The target is cytochrome b-c1 complex subunit 7 from Dermatophagoides pteronyssinus.

Target sequence: MVHLTKTLRFINNPGFRKFYYGLQGYNKYGLYYDDFYDYTDPAHLEAVRRLPPDLYDQHTYRVIRASQLEITKQFLPKEQWPSYEEDMDKGRFLTPYLDEVMKEKKEKEEWVNFLSKD

Starting binder sequence: SESIDQLIDRYIDLVENKKFDPRDPEALRELQEIYEGFKRHFGGGPSPREILILILLHIIIVKAKNGAFGPLDEAALKKLVEVLRRYRAEEASQ

Predicted complex (target, then binder):
């Protein structure tokens, strides 16, 4: 499975991004991009913690299903694979919470720097 | 240092024999230690299965810490037993 990398966000060609999505293969397990969040990044961990219960449980279900498929060496039926367009919409469910966390982090850093100067 | 087999044994024991209780602080501490152990062993560049192991563990731990552990999280806990048994079996065949 191709590892989810953030560096591919800089490629703005829609045709290439859709082509690359097809190569990654995580959609065959029914996963979205954000289901494979960066578990080593505190900002991502906090964003996940902020998820509303329904989104959190939907994430949990998708990961359980993917784990079962991986154990049995199977994929979802092809008609059930998330499309690139669905992934770009519903699969970015962490973005609002991650943006909120990053905004708070920036504001805290500015406040700390101000206090340190004085 | 603890081997991957020992970590898998600890997890399975915690779930199947000790009947993991998310409200028990000692059980949660044990699960957190197991999680940190897996993170060390998988290192940089974990496989897709190793990533799924880590994501399942994080999902479970967050829900237990928040007091929101429910039937779906119990299903995740048990699914991870199956994942780890398969992981060990396939590693042994290499």
């Amino acid at each position: 499975m191709v590892h989810l990398t953030k560096t591919l966000r800089f490629i703005n060609n829609p045709g290439f991004r859709k082509f690359y999505y097809g190569l990654q293969g995580y959609n065959k397990y029914g996963l979205y991009y954000d289901d494979f969040y960066d578990y080593t990044d505190p900002a991502h961990l906090e964003a996940v913690r902020r998820l509303p219960p329904d989104l959190y449980d939907q994430h949990t279900y998708r990961v359980i299903r993917a784990s079962q498929l991986e154990i049995t060496k199977q994929f979802l039926p092809k008609e059930q694979w998330p499309s690139y367009e669905e992934d770009m919409d519903k699969g970015r469910f962490l973005t609002p919470y991650l943006d909120e966390v990053m905004k708070e982090k920036k504001e805290k850093e500015e406040w700390v720097n101000f206090l340190s100067k004085d | 240092s603890e081997s991957i087999d020992q970590l898998i044994d600890r997890y399975i024991d915690l779930v199947e024999n000790k009947k993991f209780d998310p409200r028990d602080p000692e059980a949660l501490r044990e699960l957190q230690e197991i999680y940190e152990g897996f993170k060390r062993h998988f290192g940089g560049g974990p496989s897709p299965r190793e990533i799924l192991i880590l994501i399942l563990l994080h999902i479970i731990i967050v829900k237990a810490k928040n007091g929101a552990f429910g039937p779906l999280d119990e299903a995740a806990l048990k699914k991870l037993v199956e994942v780890l048994r398969r992981y060990r079996a396939e590693e042994a065949s290499q």

Every complex described here is a computed model, and every binding outcome is a prediction drawn from such models, not a measurement.

## Mutant 1: A76F

A76F, in the binder's fourth helix, has a strongly negative predicted effect. The alanine rests against target I64, whereas with phenylalanine the binder cannot be placed reliably on the target. The likely reason is that the two helices approach too closely here to admit an aromatic ring. The starting sequence remains the working design.

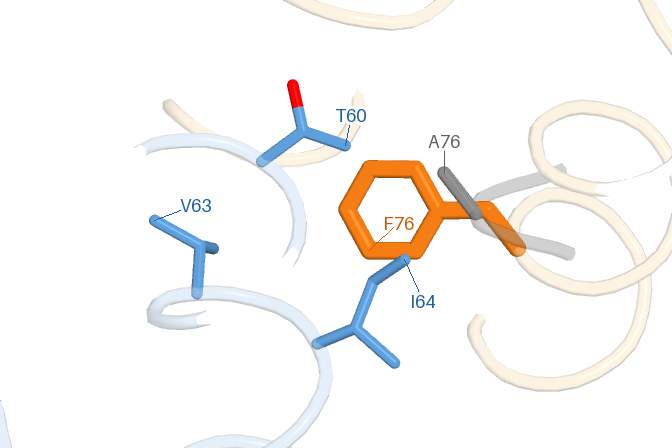
A76F beside target T60, V63 and I64, with the old side chain gray, the new one orange and target residues blue. The close-ups each come from a single predicted structure, whose polar contacts are dashed; only those that persist from model to model count as bonds in the text.

## Mutant 2: I59F

In helix 3, I59F is also strongly negative in prediction and is dropped. The isoleucine nestles among target Y56, H59, T60 and V63, and the mutant has no dependable binding mode. Phenylalanine is hydrophobic too, so its size and flat shape are the probable obstacles.

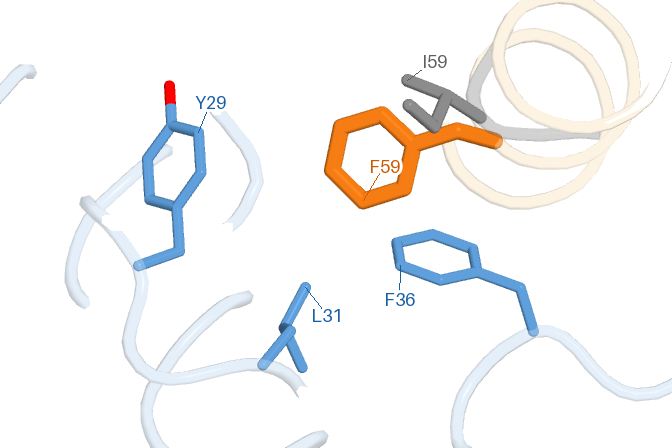
I59F with the old binder laid onto the new pose, showing target Y29, L31 and F36.

## Mutant 3: N66R

The predicted effect of N66R, further along helix 3, is positive. The asparagine only grazes target R49, while arginine hydrogen-bonds to that residue's backbone. The longer side chain plausibly brings a donor within reach of a carbonyl oxygen. N66R enters the working design.

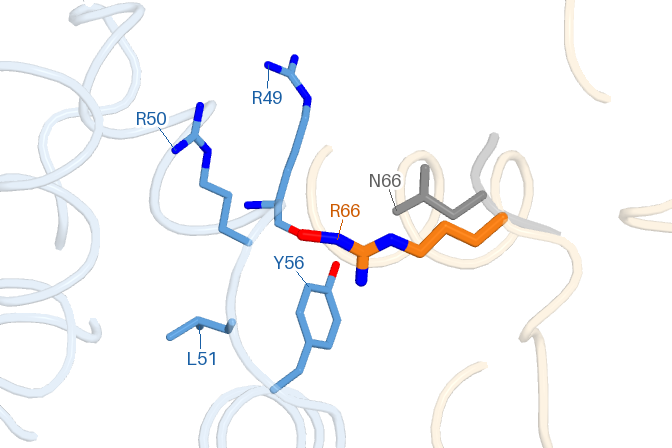
N66R near target R49, R50, L51 and Y56.

## Mutant 4: R49I, I55D, L72E, D73E

Together, R49I, I55D, L72E and D73E have a large negative predicted effect, and none is kept. No reliable complex emerges. The mutations remove a salt bridge to target E70 and put acids where binder I55 meets target F36, Y37 and V63 and binder L72 meets target D57, T60 and I64. Position 73, near target D57, stays acidic. Burying charge may contribute, but no mutation is isolated.

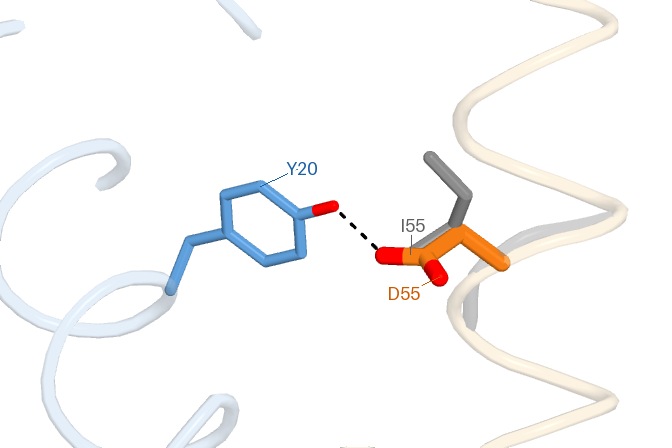
I55D with the old binder laid onto the new pose, showing target Y20.

## Mutant 5: I55Q, L56N, H58V, D73Y

I55Q, L56N, H58V and D73Y give a negative prediction and are set aside. Binder Q55 gains a hydrogen bond to the target Y37 backbone, N56 trades packing on target V63 for a bond to S67, and Y73 removes an acid near target D57. Binder V58 touches target Y37 and Y39 but cannot make histidine's hydrogen bond to Y37. The losses at 56 and 58 may outweigh the new polar contacts.

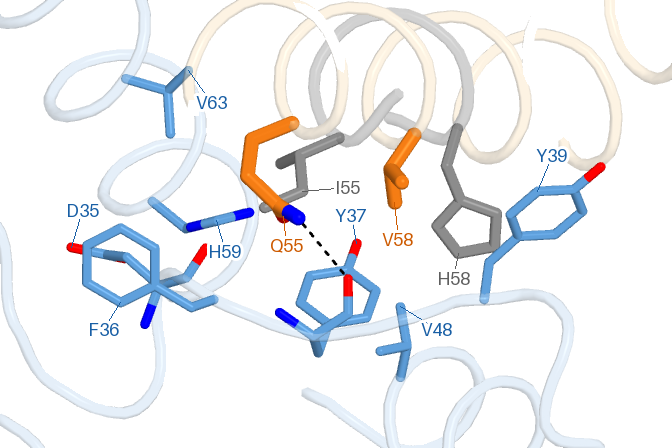
I55Q and H58V among target F36, Y37, Y39, V48 and V63.

## Mutant 6: I55Q, K79T

Pairing I55Q with K79T has a slightly positive predicted effect. The glutamine lies against target Y39 and V63 and hydrogen-bonds to the D35 backbone, which seems to suit a site mixing nonpolar side chains with exposed peptide groups. In helix 4, threonine gives up lysine's contacts with target I64 and S67 but keeps the hydrogen bond to Q68. Both mutations are carried forward, their separate contributions unknown.

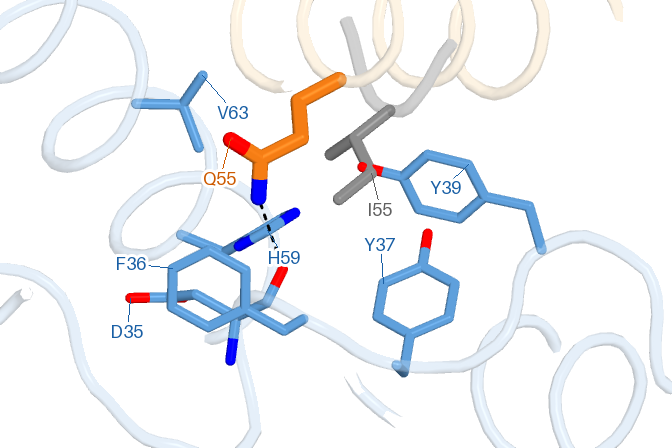
I55Q beside target D35, F36, Y37, Y39 and V63.

## Mutant 7: I59S, R66W

For I59S with R66W, the predicted effect is negative. Serine retains contact with target Y56 but no longer reaches H59, T60 or V63. Tryptophan leans on target Y56, forfeiting the arginine's backbone hydrogen bond, which in the working design goes to target V48. Either an underfilled patch or the missing bond could be responsible, and neither mutation is kept.

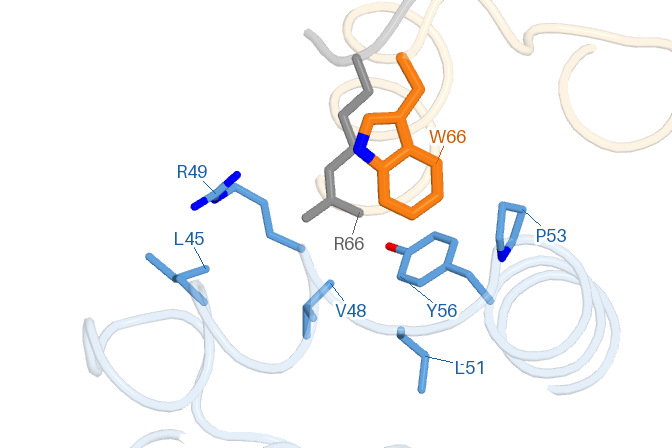
R66W near target L45, V48, R49 and Y56.

## Mutant 8: Q55L

Q55L alone is neutral in prediction. Leucine loses the hydrogen bond to the target D35 backbone and sits against F36 and V63. Nonpolar packing apparently compensates for the polar contact at this point on helix 3. The working design keeps glutamine.

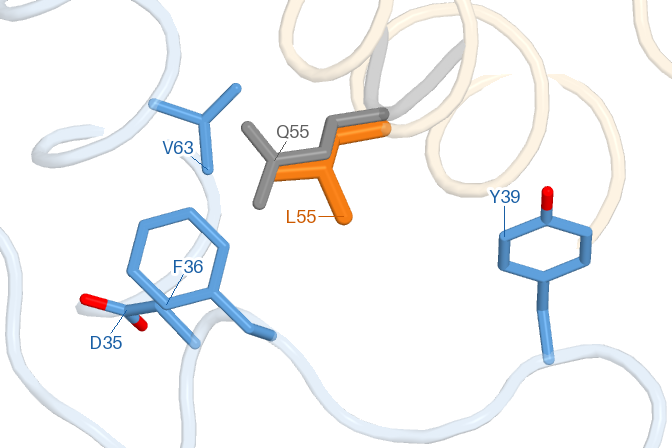
Q55L with target D35, F36, Y39 and V63.

## Mutant 9: H58Q

H58Q leaves the prediction essentially unchanged and is not adopted. Histidine hydrogen-bonds to target Y37, while glutamine bonds to the backbone of Y37 and Y39 in the same loop. Binder Y35 and K39 pick up polar contacts with target D38, but binder Q55 and R66 lose their bonds to the target backbone. These shifts may cancel.

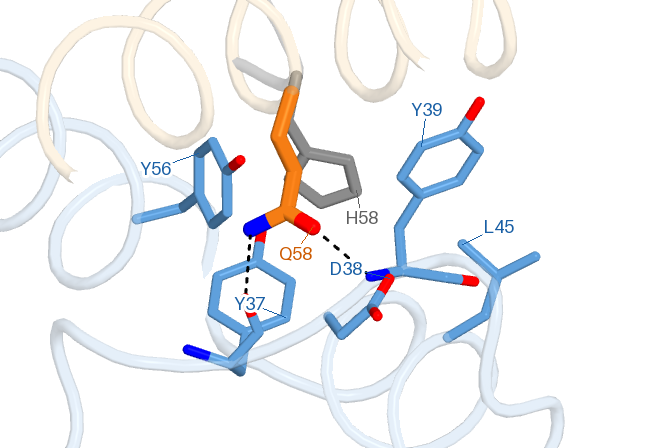
H58Q against target Y37, D38 and Y39.

## Mutant 10: H58E, L72R

The predicted effect of H58E with L72R is strongly negative, so both are discarded. Glutamate preserves histidine's contacts with target Y37 and Y39. In helix 4, arginine bonds to the target D57 backbone and stays on Y61 and I64 but leaves T60. Binder I59 also loses target Y56. These modest changes do not explain so large a drop, though partly burying charged groups could be costly.

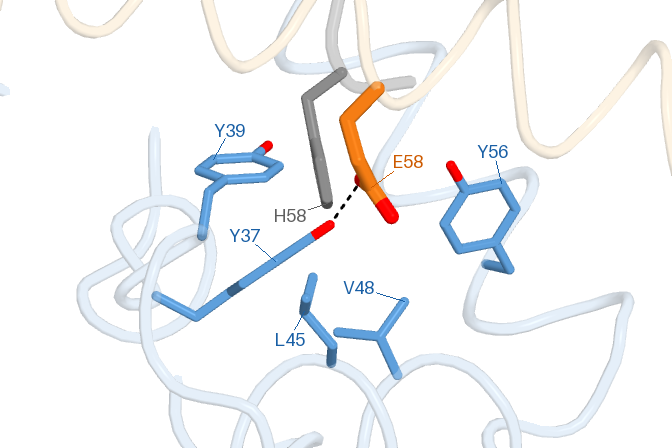
H58E among target Y37, Y39, L45, V48 and Y56.

## Mutant 11: K39V, L54A

K39V in helix 2 and L54A in helix 3 have a negative predicted effect. The original side chains only brush target T40 and Y39, respectively, and both replacements settle against Y39. Elsewhere, binder R49 stops packing against target E70, and binder L52 leaves target A66. A small shift of the binder may be the cause. The working design stands.

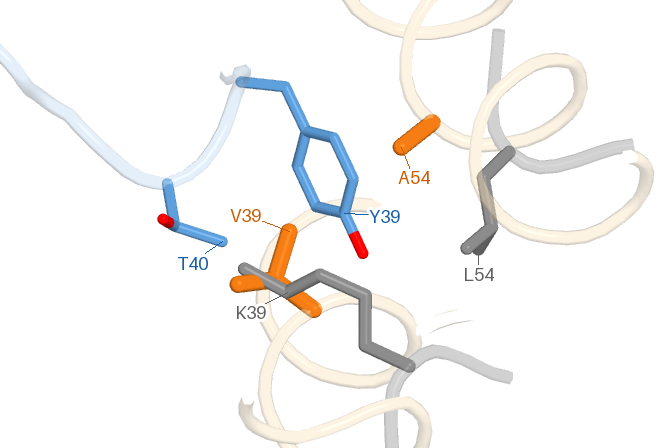
K39V and L54A beside target Y39 and T40.

## Mutant 12: P48M, Q55D, L72E, R86I

P48M, Q55D, L72E and R86I add up to a neutral prediction and are not retained. Methionine reaches target Y29, aspartate hydrogen-bonds to target Y39, and isoleucine touches target I71 without arginine's backbone bond. Glutamate abandons leucine's packing and sits near the like-charged target D57. Acids at 55 and 72 also occur in mutant 4, so their cost seems to depend on context, perhaps being offset here by the contact from 48.

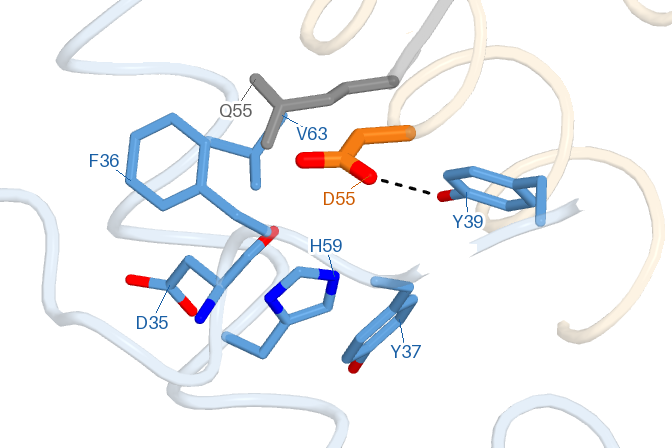
Q55D near target D35, Y37, Y39 and V63.

## Mutant 13: Y35F, E36R, P48L, L54A

With Y35F, E36R, P48L and L54A, the predicted effect is slightly positive. Where proline has no stable partner, binder L48 covers target Y29 and F36, extending the nonpolar face of helix 3. Binder F35 and A54 both meet target Y39, which their predecessors only skim, and binder R36 makes no lasting contact. Binder Q55 adds hydrogen bonds to target Y37. Better coverage of the aromatic rings is a plausible explanation, though no single mutation can be credited. All four join the working design.

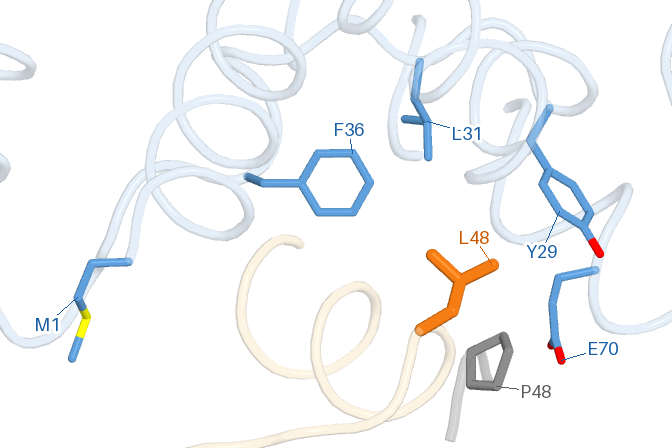
P48L with target Y29, L31, F36 and E70.

## Mutant 14: E2M, Q32E, Q55K, R86A

The prediction holds level for E2M, Q32E, Q55K and R86A, and none is kept. Binder positions 2 and 32 have no stable target contact before or after. Lysine maintains glutamine's bonds to the target D35 and Y37 backbone, as another long donor might. Alanine still touches target I71 but loses the hydrogen bond to it, suggesting that this bond is dispensable here.

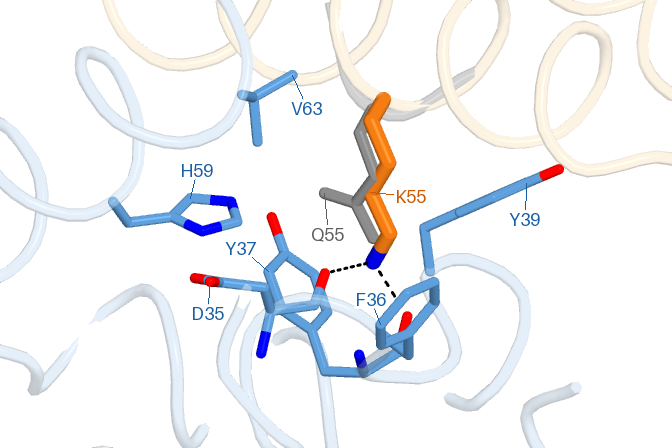
Q55K beside target D35, F36, Y37 and Y39.

## Mutant 15: R49I, Q55L, H58Q, R66N

R49I, Q55L, H58Q and R66N, all in helix 3, have a neutral predicted effect. Isoleucine loses the salt bridge to target E70, leucine keeps only the contact with target V63, glutamine only that with target Y39, and asparagine no longer reaches target V48. The contacts do not explain why so many lost polar interactions cost so little. The working design is unchanged.

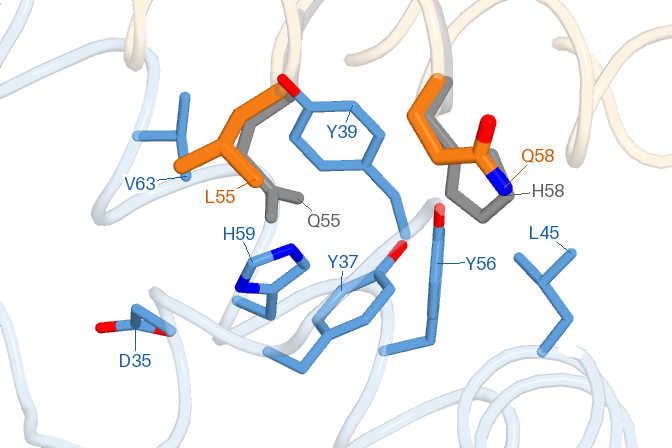
Q55L and H58Q among target D35, Y37, Y39, L45 and V63.

## Mutant 16: K39V

On its own, K39V makes no appreciable predicted difference and is left out. Valine lies against target Y39 just as lysine does, so the charge appears unnecessary. Because the working design already contains A54, this recreates the pair from mutant 11 without its penalty, which again points to the influence of neighboring residues.

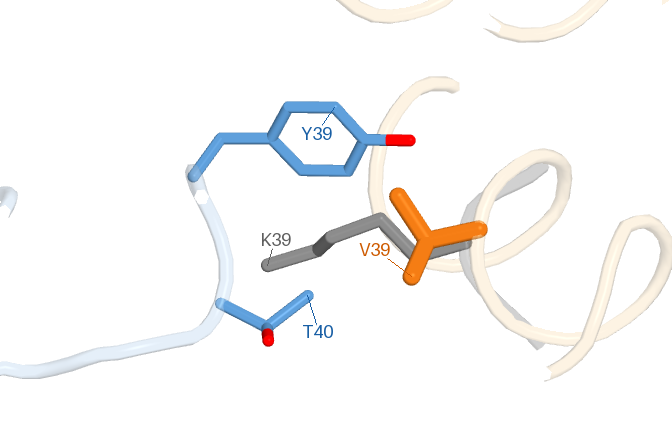
K39V next to target Y39 and T40.

## Mutant 17: Q55R, L56Q

Combining Q55R and L56Q is neutral in prediction, and neither is taken forward. Arginine preserves the bonds to the target D35 and Y37 backbone while lying along F36, Y39, H59 and V63. Glutamine exchanges leucine's contact with target V63 for a hydrogen bond to S67. In this pairing, a polar residue of roughly leucine's size seems acceptable at 56.

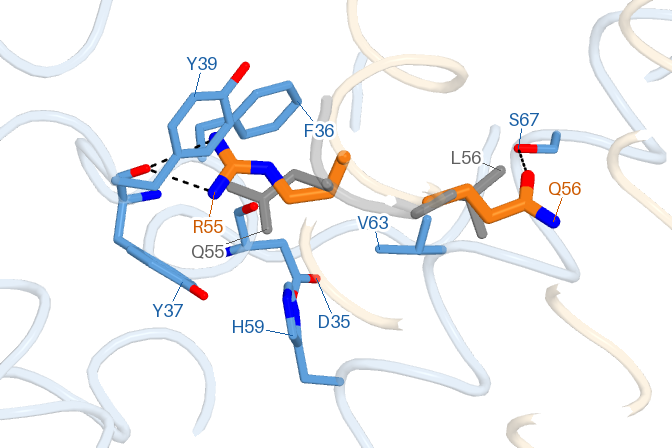
Q55R and L56Q with target D35, Y37, V63 and S67.

## Mutant 18: K19G, H41N, E91R, S93A

The predicted effect of K19G, H41N, E91R and S93A is negligible. These positions, spread over a binder loop and helices 2 and 4, make no persistent target contact in either form, which fits the lack of response. The working design stays as it is.

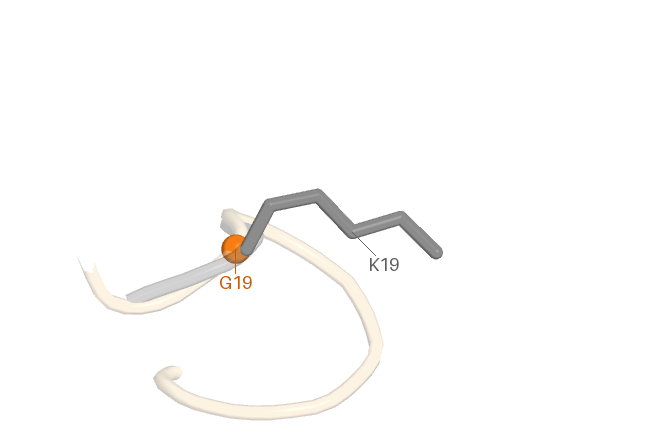
K19G, with no target residue close enough to be drawn.

## Mutant 19: L56A, R86L

L56A with R86L has a large negative predicted effect and is rejected. Alanine hardly reaches target V63, and leucine at 86 touches target I71 without bonding to its backbone. Binder F35, I51 and L52 also lose their contacts with target Y39, F36 and E70, respectively. Since isoleucine and alanine at 86 appear in neutral mutants, the shortened side chain at 56 is the likelier cause, although it is not tested alone.

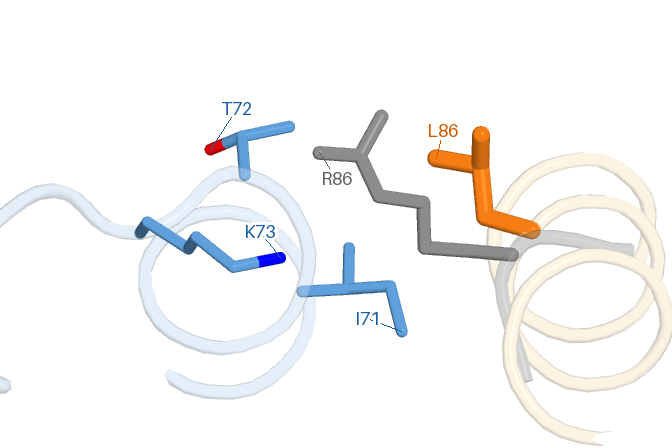
R86L beside target I71, T72 and K73.

## The final design and what the target wants

The best design overall is mutant 13, which carries Y35F, E36R, P48L, L54A, I55Q, N66R and K79T. Relative to the start, the predicted effect is strongly positive, and the interface is modeled with confidence.

Final binder sequence: SESIDQLIDRYIDLVENKKFDPRDPEALRELQEIFRGFKRHFGGGPSLREILIAQLLHIIIVKAKRGAFGPLDEAALKTLVEVLRRYRAEEASQ

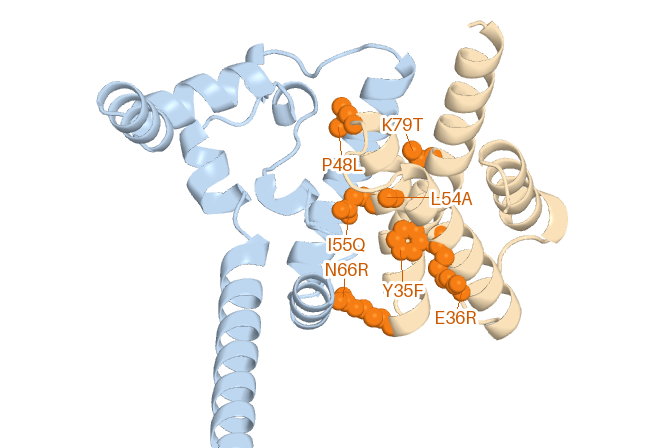
The final complex, with the target pale blue, the binder pale orange and side chains that differ from the start as orange spheres.

The predictions favor a closely fitted nonpolar core on binder helices 3 and 4, laid against the target helix running from Y56 to I71. That means isoleucine at binder position 59, a small residue such as alanine at 76 facing target I64, and probably a leucine-sized side chain at 56 beside target V63. Binder L52, V62, L72 and V83 complete this surface. At its edge, the favored combination puts leucine at 48 against target Y29 and F36, and phenylalanine at 35 and alanine at 54 against target Y39.

Polar positions are more forgiving. Glutamine at 55 and histidine at 58 hydrogen-bond to the target around Y37, though leucine, lysine or arginine at 55 and glutamine at 58 occur in comparable designs. Arginine at 66 reaches the backbone near target V48 and helps when introduced alone, but is not essential in every combination. Threonine at 79 bonds to target Q68, and binder R49, K63 and E90 form salt bridges with target E70, D57 and K73.

The clearest thing to avoid, by these predictions, is a bulky ring at 59 or 76. Evidence from combined mutations also argues against shrinking 56 or 59, placing valine or glutamate at 58, and, less consistently, introducing a charge at 72.